Designing a minibinder against a bacterial peptide-methionine (S)-S-oxide reductase

The site on this bacterial peptide-methionine (S)-S-oxide reductase mixes exposed aromatic rings with long, positively charged side chains. A binder must cover the rings without burying polar groups that have no partner. The structures are computed, and every effect reported here comes from a prediction rather than a measurement.

Target sequence: MAKVGFGGGCHWCTEGVFQALRGVTQVDQGFLQSMAPADTWAEGVIVTFDPTVIGLTTLSEVHLRTHSATRARSLQSKYRSAIYIFEESQRHEAEQAVARLGEESSETVHTLVLSFAGFKASDARYQNYYRTDPSRPFCQRYIDPKLAYIRQHYSAFALPR

Starting binder, 70 residues: NKVDVDSLTLEELAEHSAKVMEMIIEAIEAIKRGDKEELERILEELKEYDEDKYEEFKDELMKMWKEANQ

A model of the two together, with the target as the first chain:
Amino acid sequence: MAKVGFGGGCHWCTEGVFQALRGVTQVDQGFLQSMAPADTWAEGVIVTFDPTVIGLTTLSEVHLRTHSATRARSLQSKYRSAIYIFEESQRHEAEQAVARLGEESSETVHTLVLSFAGFKASDARYQNYYRTDPSRPFCQRYIDPKLAYIRQHYSAFALPR
Amino acid sequence: NKVDVDSLTLEELAEHSAKVMEMIIEAIEAIKRGDKEELERILEELKEYDEDKYEEFKDELMKMWKEANQ
């Protein structure tokens, strides 16, 4: 099993997205920290995955295409867009995914590749927001469209609803 | 409340995030009731409380209003 962190946008939405992917075995929703100067806490998730089933490149692409990666934010923002690597061997693959989105996009991609330095879980009542009740209007309006995108463009990795 | 989100402790950040999401959920409920005054009040409050989240959610909330009430 491997781990990678993702930040950017709403961590309730990010949790729901990654919980819908084959090969993802755990998603921990909370706040992520990197090394200085990115040592402030930002919303995000830790994704635990089986790299023989789903790779870091696919996970990174899914994140980049399901949040506002082109919205500029300060490095210290609680909403900074980032991929948090747990091992240096992951860095080049994450950076390549960001670079490829940048080549496809007419806007600058602001997603950072940062080293993981710390995590604090959200209160238990906010964990698994989508899975607890996917019928809630927030889930239908803000999460379901992202899951539909995954089913359309990443069908090999899409889990059933 | 004009708080500098970048200077908050972790506990304060978690509370701020929960309050933002509560406002968005309340806005959705106001839309379902057809309560435009309450929706506008919530959007003004959200903009002051967390401008980044206001910008992220405002257009879809207004789209939801139009679909449900116009």

The binder starts with its first and third helices and one loop against the target. Mutations are always in the binder, and the residues they touch belong to the target. Each variant is made from the running best and compared with it.

1. I24M, E60A and L61F come together. Ile24 rests on Phe138, Glu60 lies against Tyr142 and forms a salt bridge with Arg141, and Leu61 grazes Tyr142. The prediction places this variant far below the running best. No reliable bound arrangement emerges, so the lost charge pair cannot be separated from the two changes in shape.

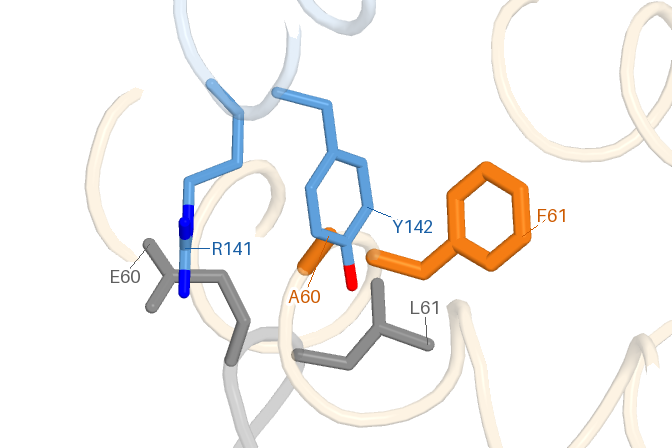
E60A and L61F beside target Arg141 and Tyr142, with old side chains in gray, new ones in orange and target residues in blue. Throughout, dashed lines are the polar contacts of just the one model drawn; the text goes by what most predictions agree on, which may be fewer bonds.

2. K53Y replaces a lysine that hydrogen-bonds to the Gly9 backbone and lies against Tyr79. Predicted affinity worsens. The tyrosine keeps Tyr79 and hydrogen-bonds to Glu43, but binder Leu10 and Ala14 leave target Phe31, and binder Ser17 loses its bond to Lys78. The ring may be displacing the first helix.

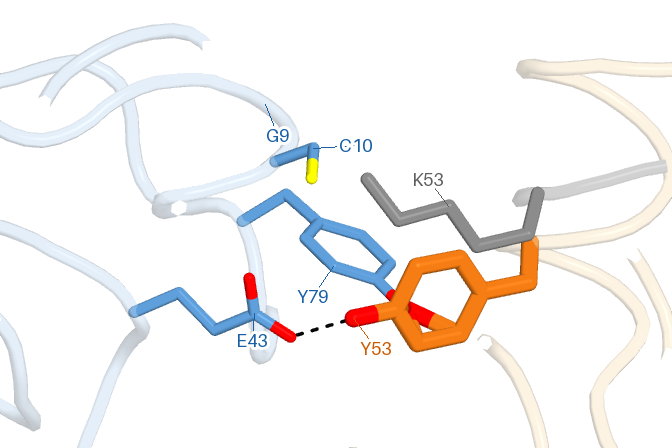
K53Y with target Gly9, Cys10, Glu43 and Tyr79.

3. L10I and L61Y alter a leucine set against Phe31, Trp41 and Lys120, and another that just reaches Tyr142. Modelled binding is about unchanged, and neither mutation is kept. Ile10 holds the same three partners, as suits a similarly sized hydrocarbon, while Tyr61 finds no lasting contact.

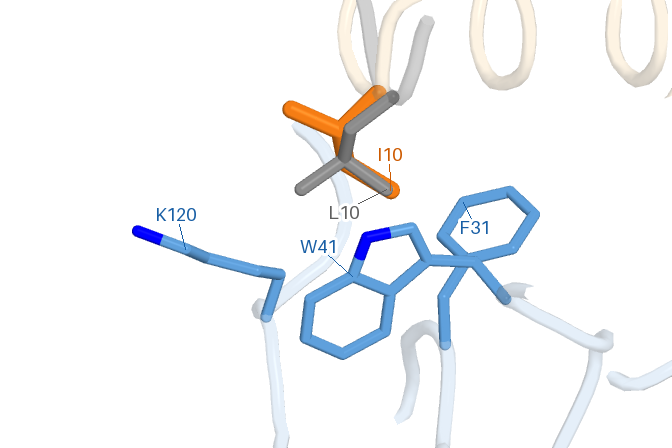
L10I with target Phe31, Trp41 and Lys120.

4. V5Q and S17P replace a valine touching Lys78 and a serine hydrogen-bonded to Glu43 and Lys78. The modelled complex is more loosely bound. Gln5 has no stable partner, and Pro17 touches Phe31 and Glu43 without the serine's bonds. Binder Leu10 and Ala14 also leave Phe31. Proline plausibly distorts the helix, though V5Q may share the cost.

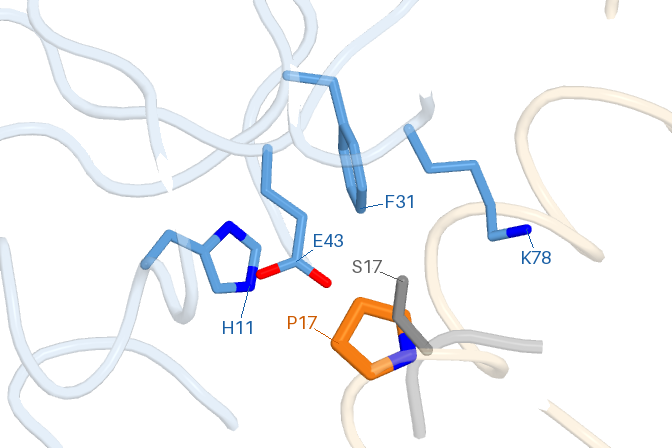
S17P with target His11, Phe31, Glu43 and Lys78.

5. I28R, D50G and E67Q affect three regions. Ile28 sits on Pro137, Phe138 and Tyr142, Asp50 hydrogen-bonds to Tyr79, and Glu67 pairs with Arg141. My read of the prediction is a loss in affinity. The binder docks differently, and none of the new residues holds a contact. Two acids are gone and an arginine is added opposite a positive surface, which may be unfavorable, but no single cause is isolated.

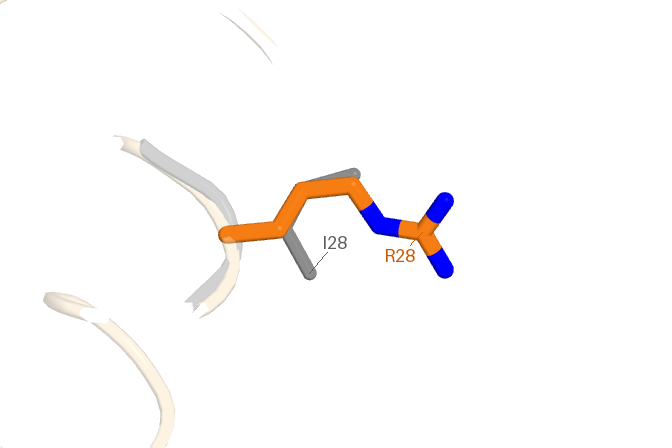
I28R, with the old binder laid onto the new pose and no target residue near enough to draw.

6. E56M and L61R replace marginal contacts: Glu56 skims Gly9, Cys10 and Arg73, and Leu61 skims Tyr142. The variant is predicted to fall below the running best. Met56 reaches Arg71 and Tyr79, Arg61 engages nothing consistently, and binder Ile25 leaves Trp12. The shift toward positive charge may again count against it.

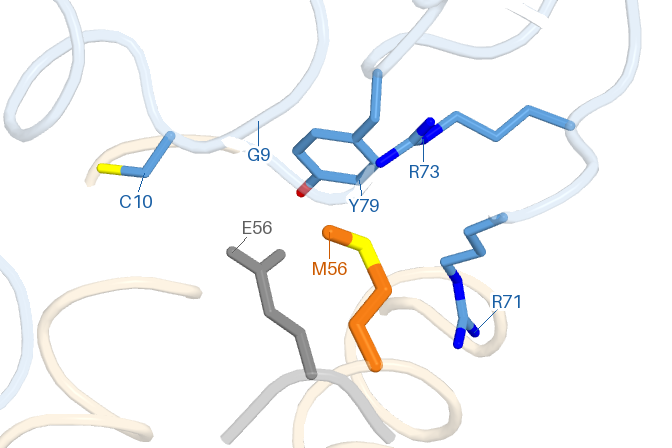
E56M with target Gly9, Cys10, Arg71, Arg73 and Tyr79.

7. M21L changes a methionine nestled against Cys10, Trp12 and Phe138. Predicted affinity improves, and this becomes the running best. Leucine gives up Cys10 but adds Tyr129, and binder Ser17 now meets Trp12 while Ile25 leaves it. A compact, branched side chain seems to suit these rings in the present surroundings.

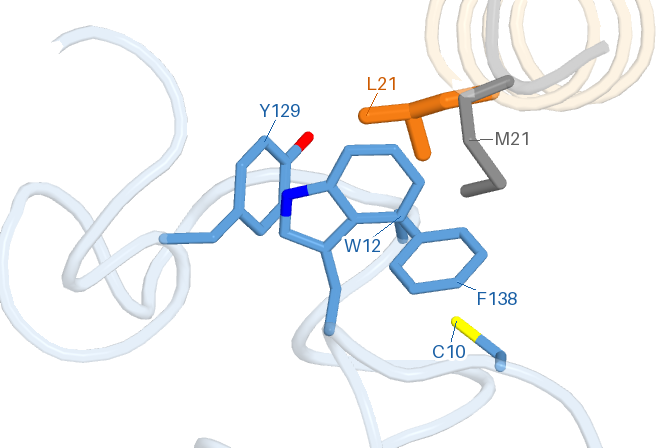
M21L with target Cys10, Trp12, Tyr129 and Phe138.

8. V20A and L21M trim a valine that brushes Tyr79 and replace the leucine lying on Trp12, Tyr129 and Phe138. Modelled binding is reduced. Ala20 has no regular contact, and Met21 trades Tyr129 for Cys10. Undoing the previous gain could explain the result without any effect from V20A.

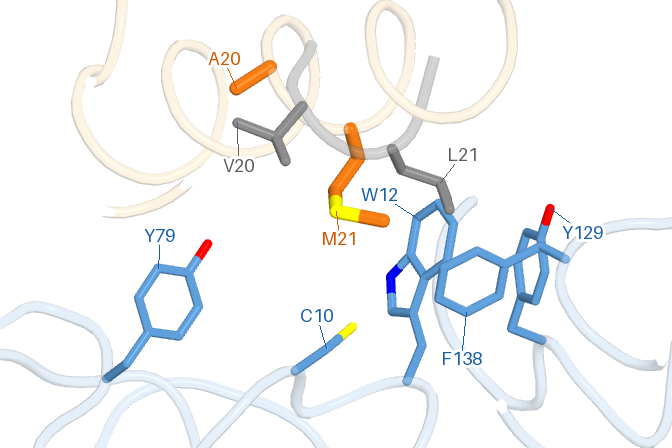
L21M and V20A with target Cys10, Trp12, Tyr79, Tyr129 and Phe138.

9. L10W enlarges the residue facing Phe31, Trp41 and Lys120. The complex is predicted to be more loosely bound. Tryptophan gains no partner, while binder Ser17 loses Trp12 and binder Lys53 loses Gly9. Since isoleucine was tolerated here, excess bulk is a likely cause.

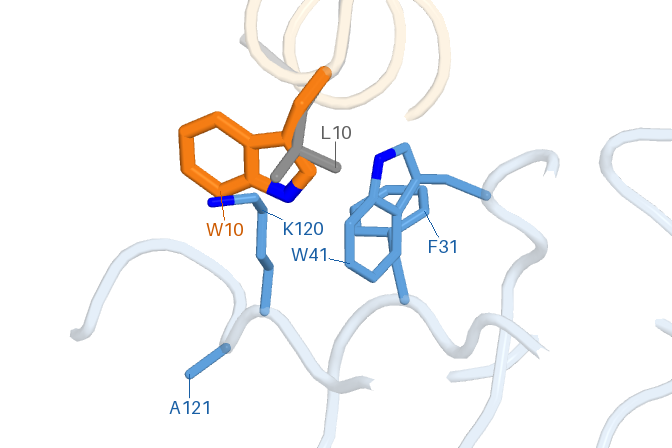
L10W with target Phe31, Trp41, Lys120 and Ala121.

10. I28M replaces an isoleucine that now rests only on Pro137. I read the prediction as no real difference, and Ile28 stays. Methionine additionally reaches Phe138, Arg141 and Tyr142, so touching more residues does not by itself improve a design.

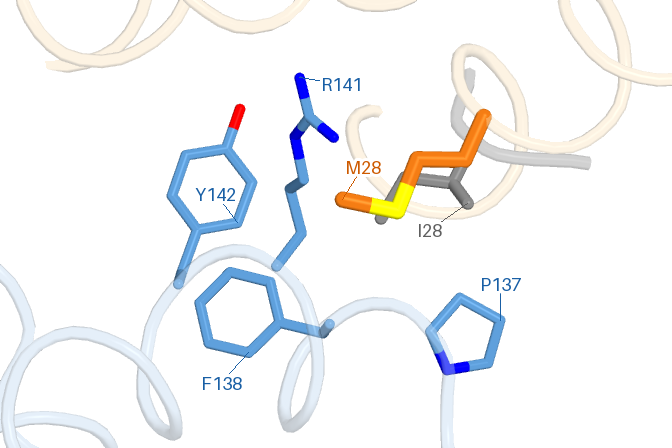
I28M with target Pro137, Phe138, Arg141 and Tyr142.

11. D50W replaces the loop aspartate that lies against Tyr79 and hydrogen-bonds to it. The prediction puts it far below the running best. The tryptophan finds no stable partner and the binder adopts another pose, as it did in the variant containing D50G. This suggests that the small polar contact helps position the binder.

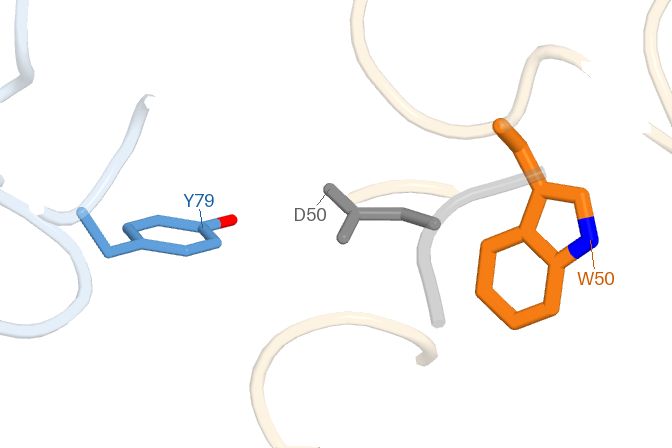
D50W with target Tyr79.

12. I25D and I28L change an isoleucine that only grazes Tyr129 and Phe138, and the one resting on Pro137. Predicted affinity improves greatly, and both are carried forward. Asp25 sits against Pro137 and hydrogen-bonds to the Phe138 backbone, while Leu28 touches Pro137 and Arg141. Elsewhere, binder Glu11 pairs with Arg125 and Ala14 meets Tyr126, although the Lys53 bond to Gly9 and the Glu67 bridge to Arg141 go. Phe138 lies near the start of a target helix, where a carboxylate could cap an exposed backbone NH.

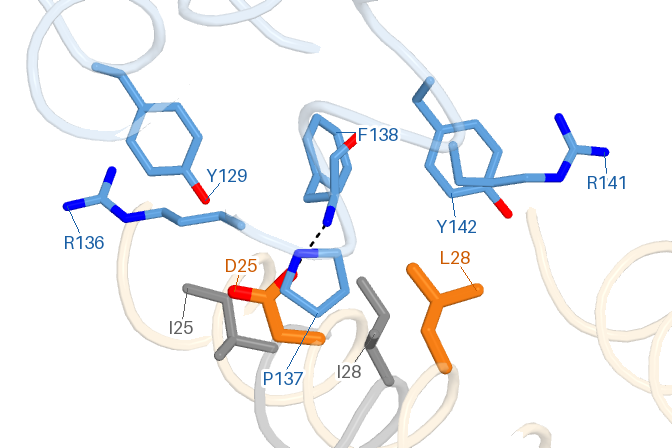
I28L and I25D with target Tyr129, Arg136, Pro137, Phe138, Arg141 and Tyr142.

13. L28I reverses one of those mutations, removing the leucine on Pro137 and Arg141. Modelled binding is essentially unchanged, and Leu28 stays. Isoleucine touches only Pro137, yet the gain survives, which points to Asp25 as its source.

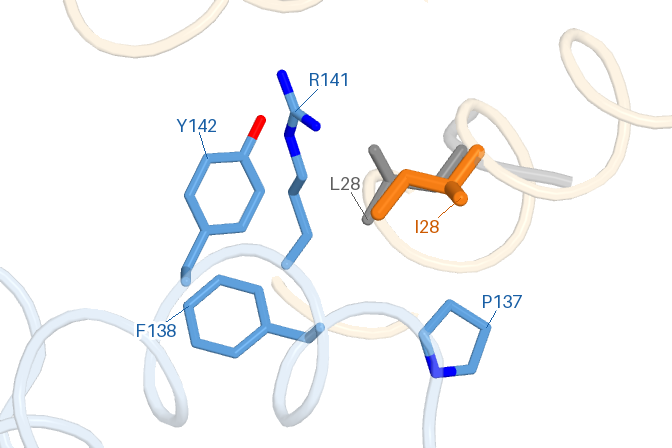
L28I with target Pro137, Phe138, Arg141 and Tyr142.

14. L21M and D25I replace the leucine now touching Cys10, Trp12, Tyr129 and Phe138, and the aspartate bonded to the Phe138 backbone. The modelled complex is far more loosely bound. Met21 misses Tyr129, Ile25 makes only glancing contact, and the binder's Glu11 and Ala14 lose Arg125 and Tyr126. Both earlier gains are undone, and the backbone bond is probably the larger loss.

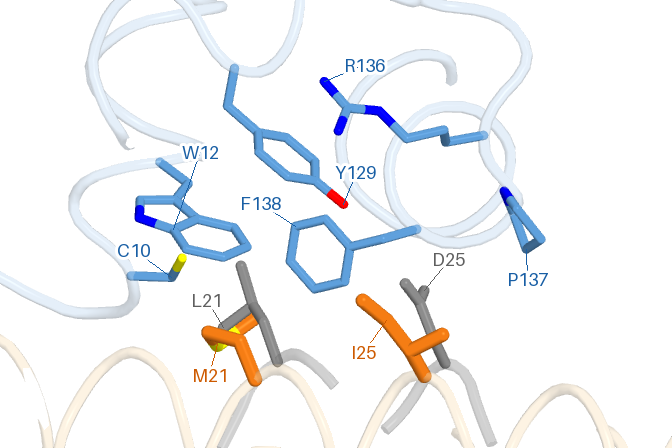
L21M and D25I with target Cys10, Trp12, Tyr129, Arg136, Pro137 and Phe138.

15. L13F, E15V and L21I all fall in the first helix. Leu13 touches Phe31 and Lys78 and bonds to the latter through backbone, Glu15 skims Arg125 and Tyr126, and Leu21 sits among Cys10, Trp12, Tyr129 and Phe138. My read is a predicted loss in affinity. Phe13 adds Glu43 and Tyr79 but loses the hydrogen bond, Val15 only brushes Tyr126, and Ile21 keeps just Trp12 and Phe138. Binder Glu11 also loses Arg125. The helix may sit less well, but any of the three could be responsible.

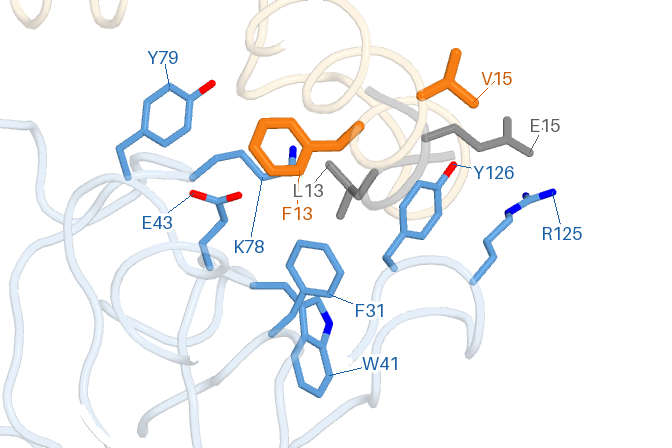
L13F and E15V with target Phe31, Trp41, Glu43, Lys78, Tyr79, Arg125 and Tyr126.

16. S7A, A18F and L21M change a serine with no regular contact, an alanine against Tyr126, and the leucine on Cys10, Trp12, Tyr129 and Phe138. The prediction places this variant above the running best, and all three are kept. Ala7 stays off the interface, Phe18 spans Trp12, Tyr126 and Tyr129, and Met21 retains all the leucine's partners. Filling the aromatic patch with a ring is the likeliest benefit, though A18F is not tested alone. Methionine fared worse in earlier surroundings, so its value may depend on its neighbors.

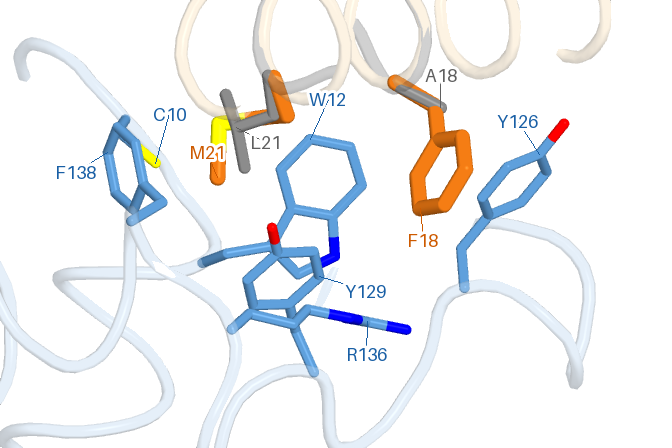
L21M and A18F with target Cys10, Trp12, Tyr126, Tyr129, Arg136 and Phe138.

17. L28I again replaces the leucine against Pro137 and Arg141. Predicted affinity is maintained, and Leu28 stays. Isoleucine keeps both partners this time, consistent with a position that accepts several nonpolar shapes.

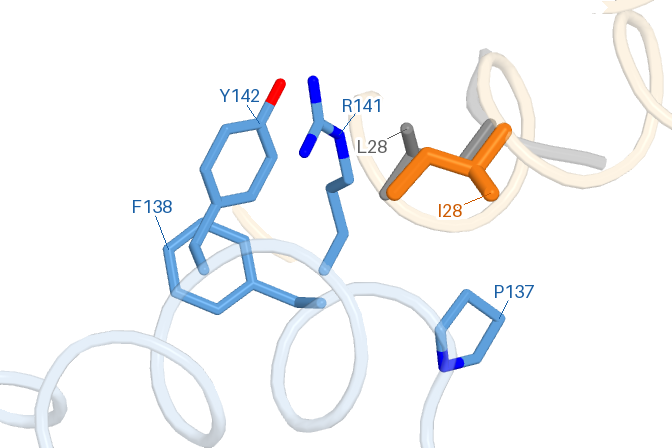
L28I with target Pro137, Phe138, Arg141 and Tyr142.

The overall best is variant 16, which differs from the start by S7A, A18F, I25D and I28L. It is predicted to bind far better than the start, with a confidently modelled interface.

Final binder: NKVDVDALTLEELAEHSFKVMEMIDEALEAIKRGDKEELERILEELKEYDEDKYEEFKDELMKMWKEANQ

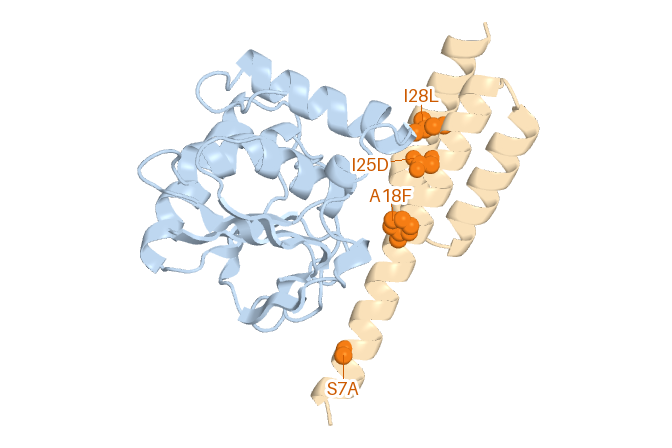
The whole final complex, with the target in pale blue, the binder in pale orange and side chains that differ from the start as orange spheres.

The predictions favor a binder that covers the target's aromatic patch and anchors it with precise polar contacts. The strongest case is for aspartate at binder position 25, bonded to the Phe138 backbone. Phe18 with Met21 covers target Trp12, Tyr126, Tyr129 and Phe138, while leucine is preferred at 21 when 18 is alanine. Positions 10 and 28 suit medium-sized nonpolar side chains, facing Phe31 and Pro137 respectively.

Around that core, the predictions favor keeping binder Asp50 and Lys53 on Tyr79, and Ser17 bonded to Glu43 and Lys78. The binder's acids at 11 and 15 meet Arg125, and those at 52 and 56 meet Arg71 and Arg73, though their individual contributions are untested. The predictions disfavor large rings at 10, 50 and 53. Less certainly, because these came with other mutations, they also disfavor proline at 17, stripping acids from the third helix, and adding arginines opposite this already positive surface.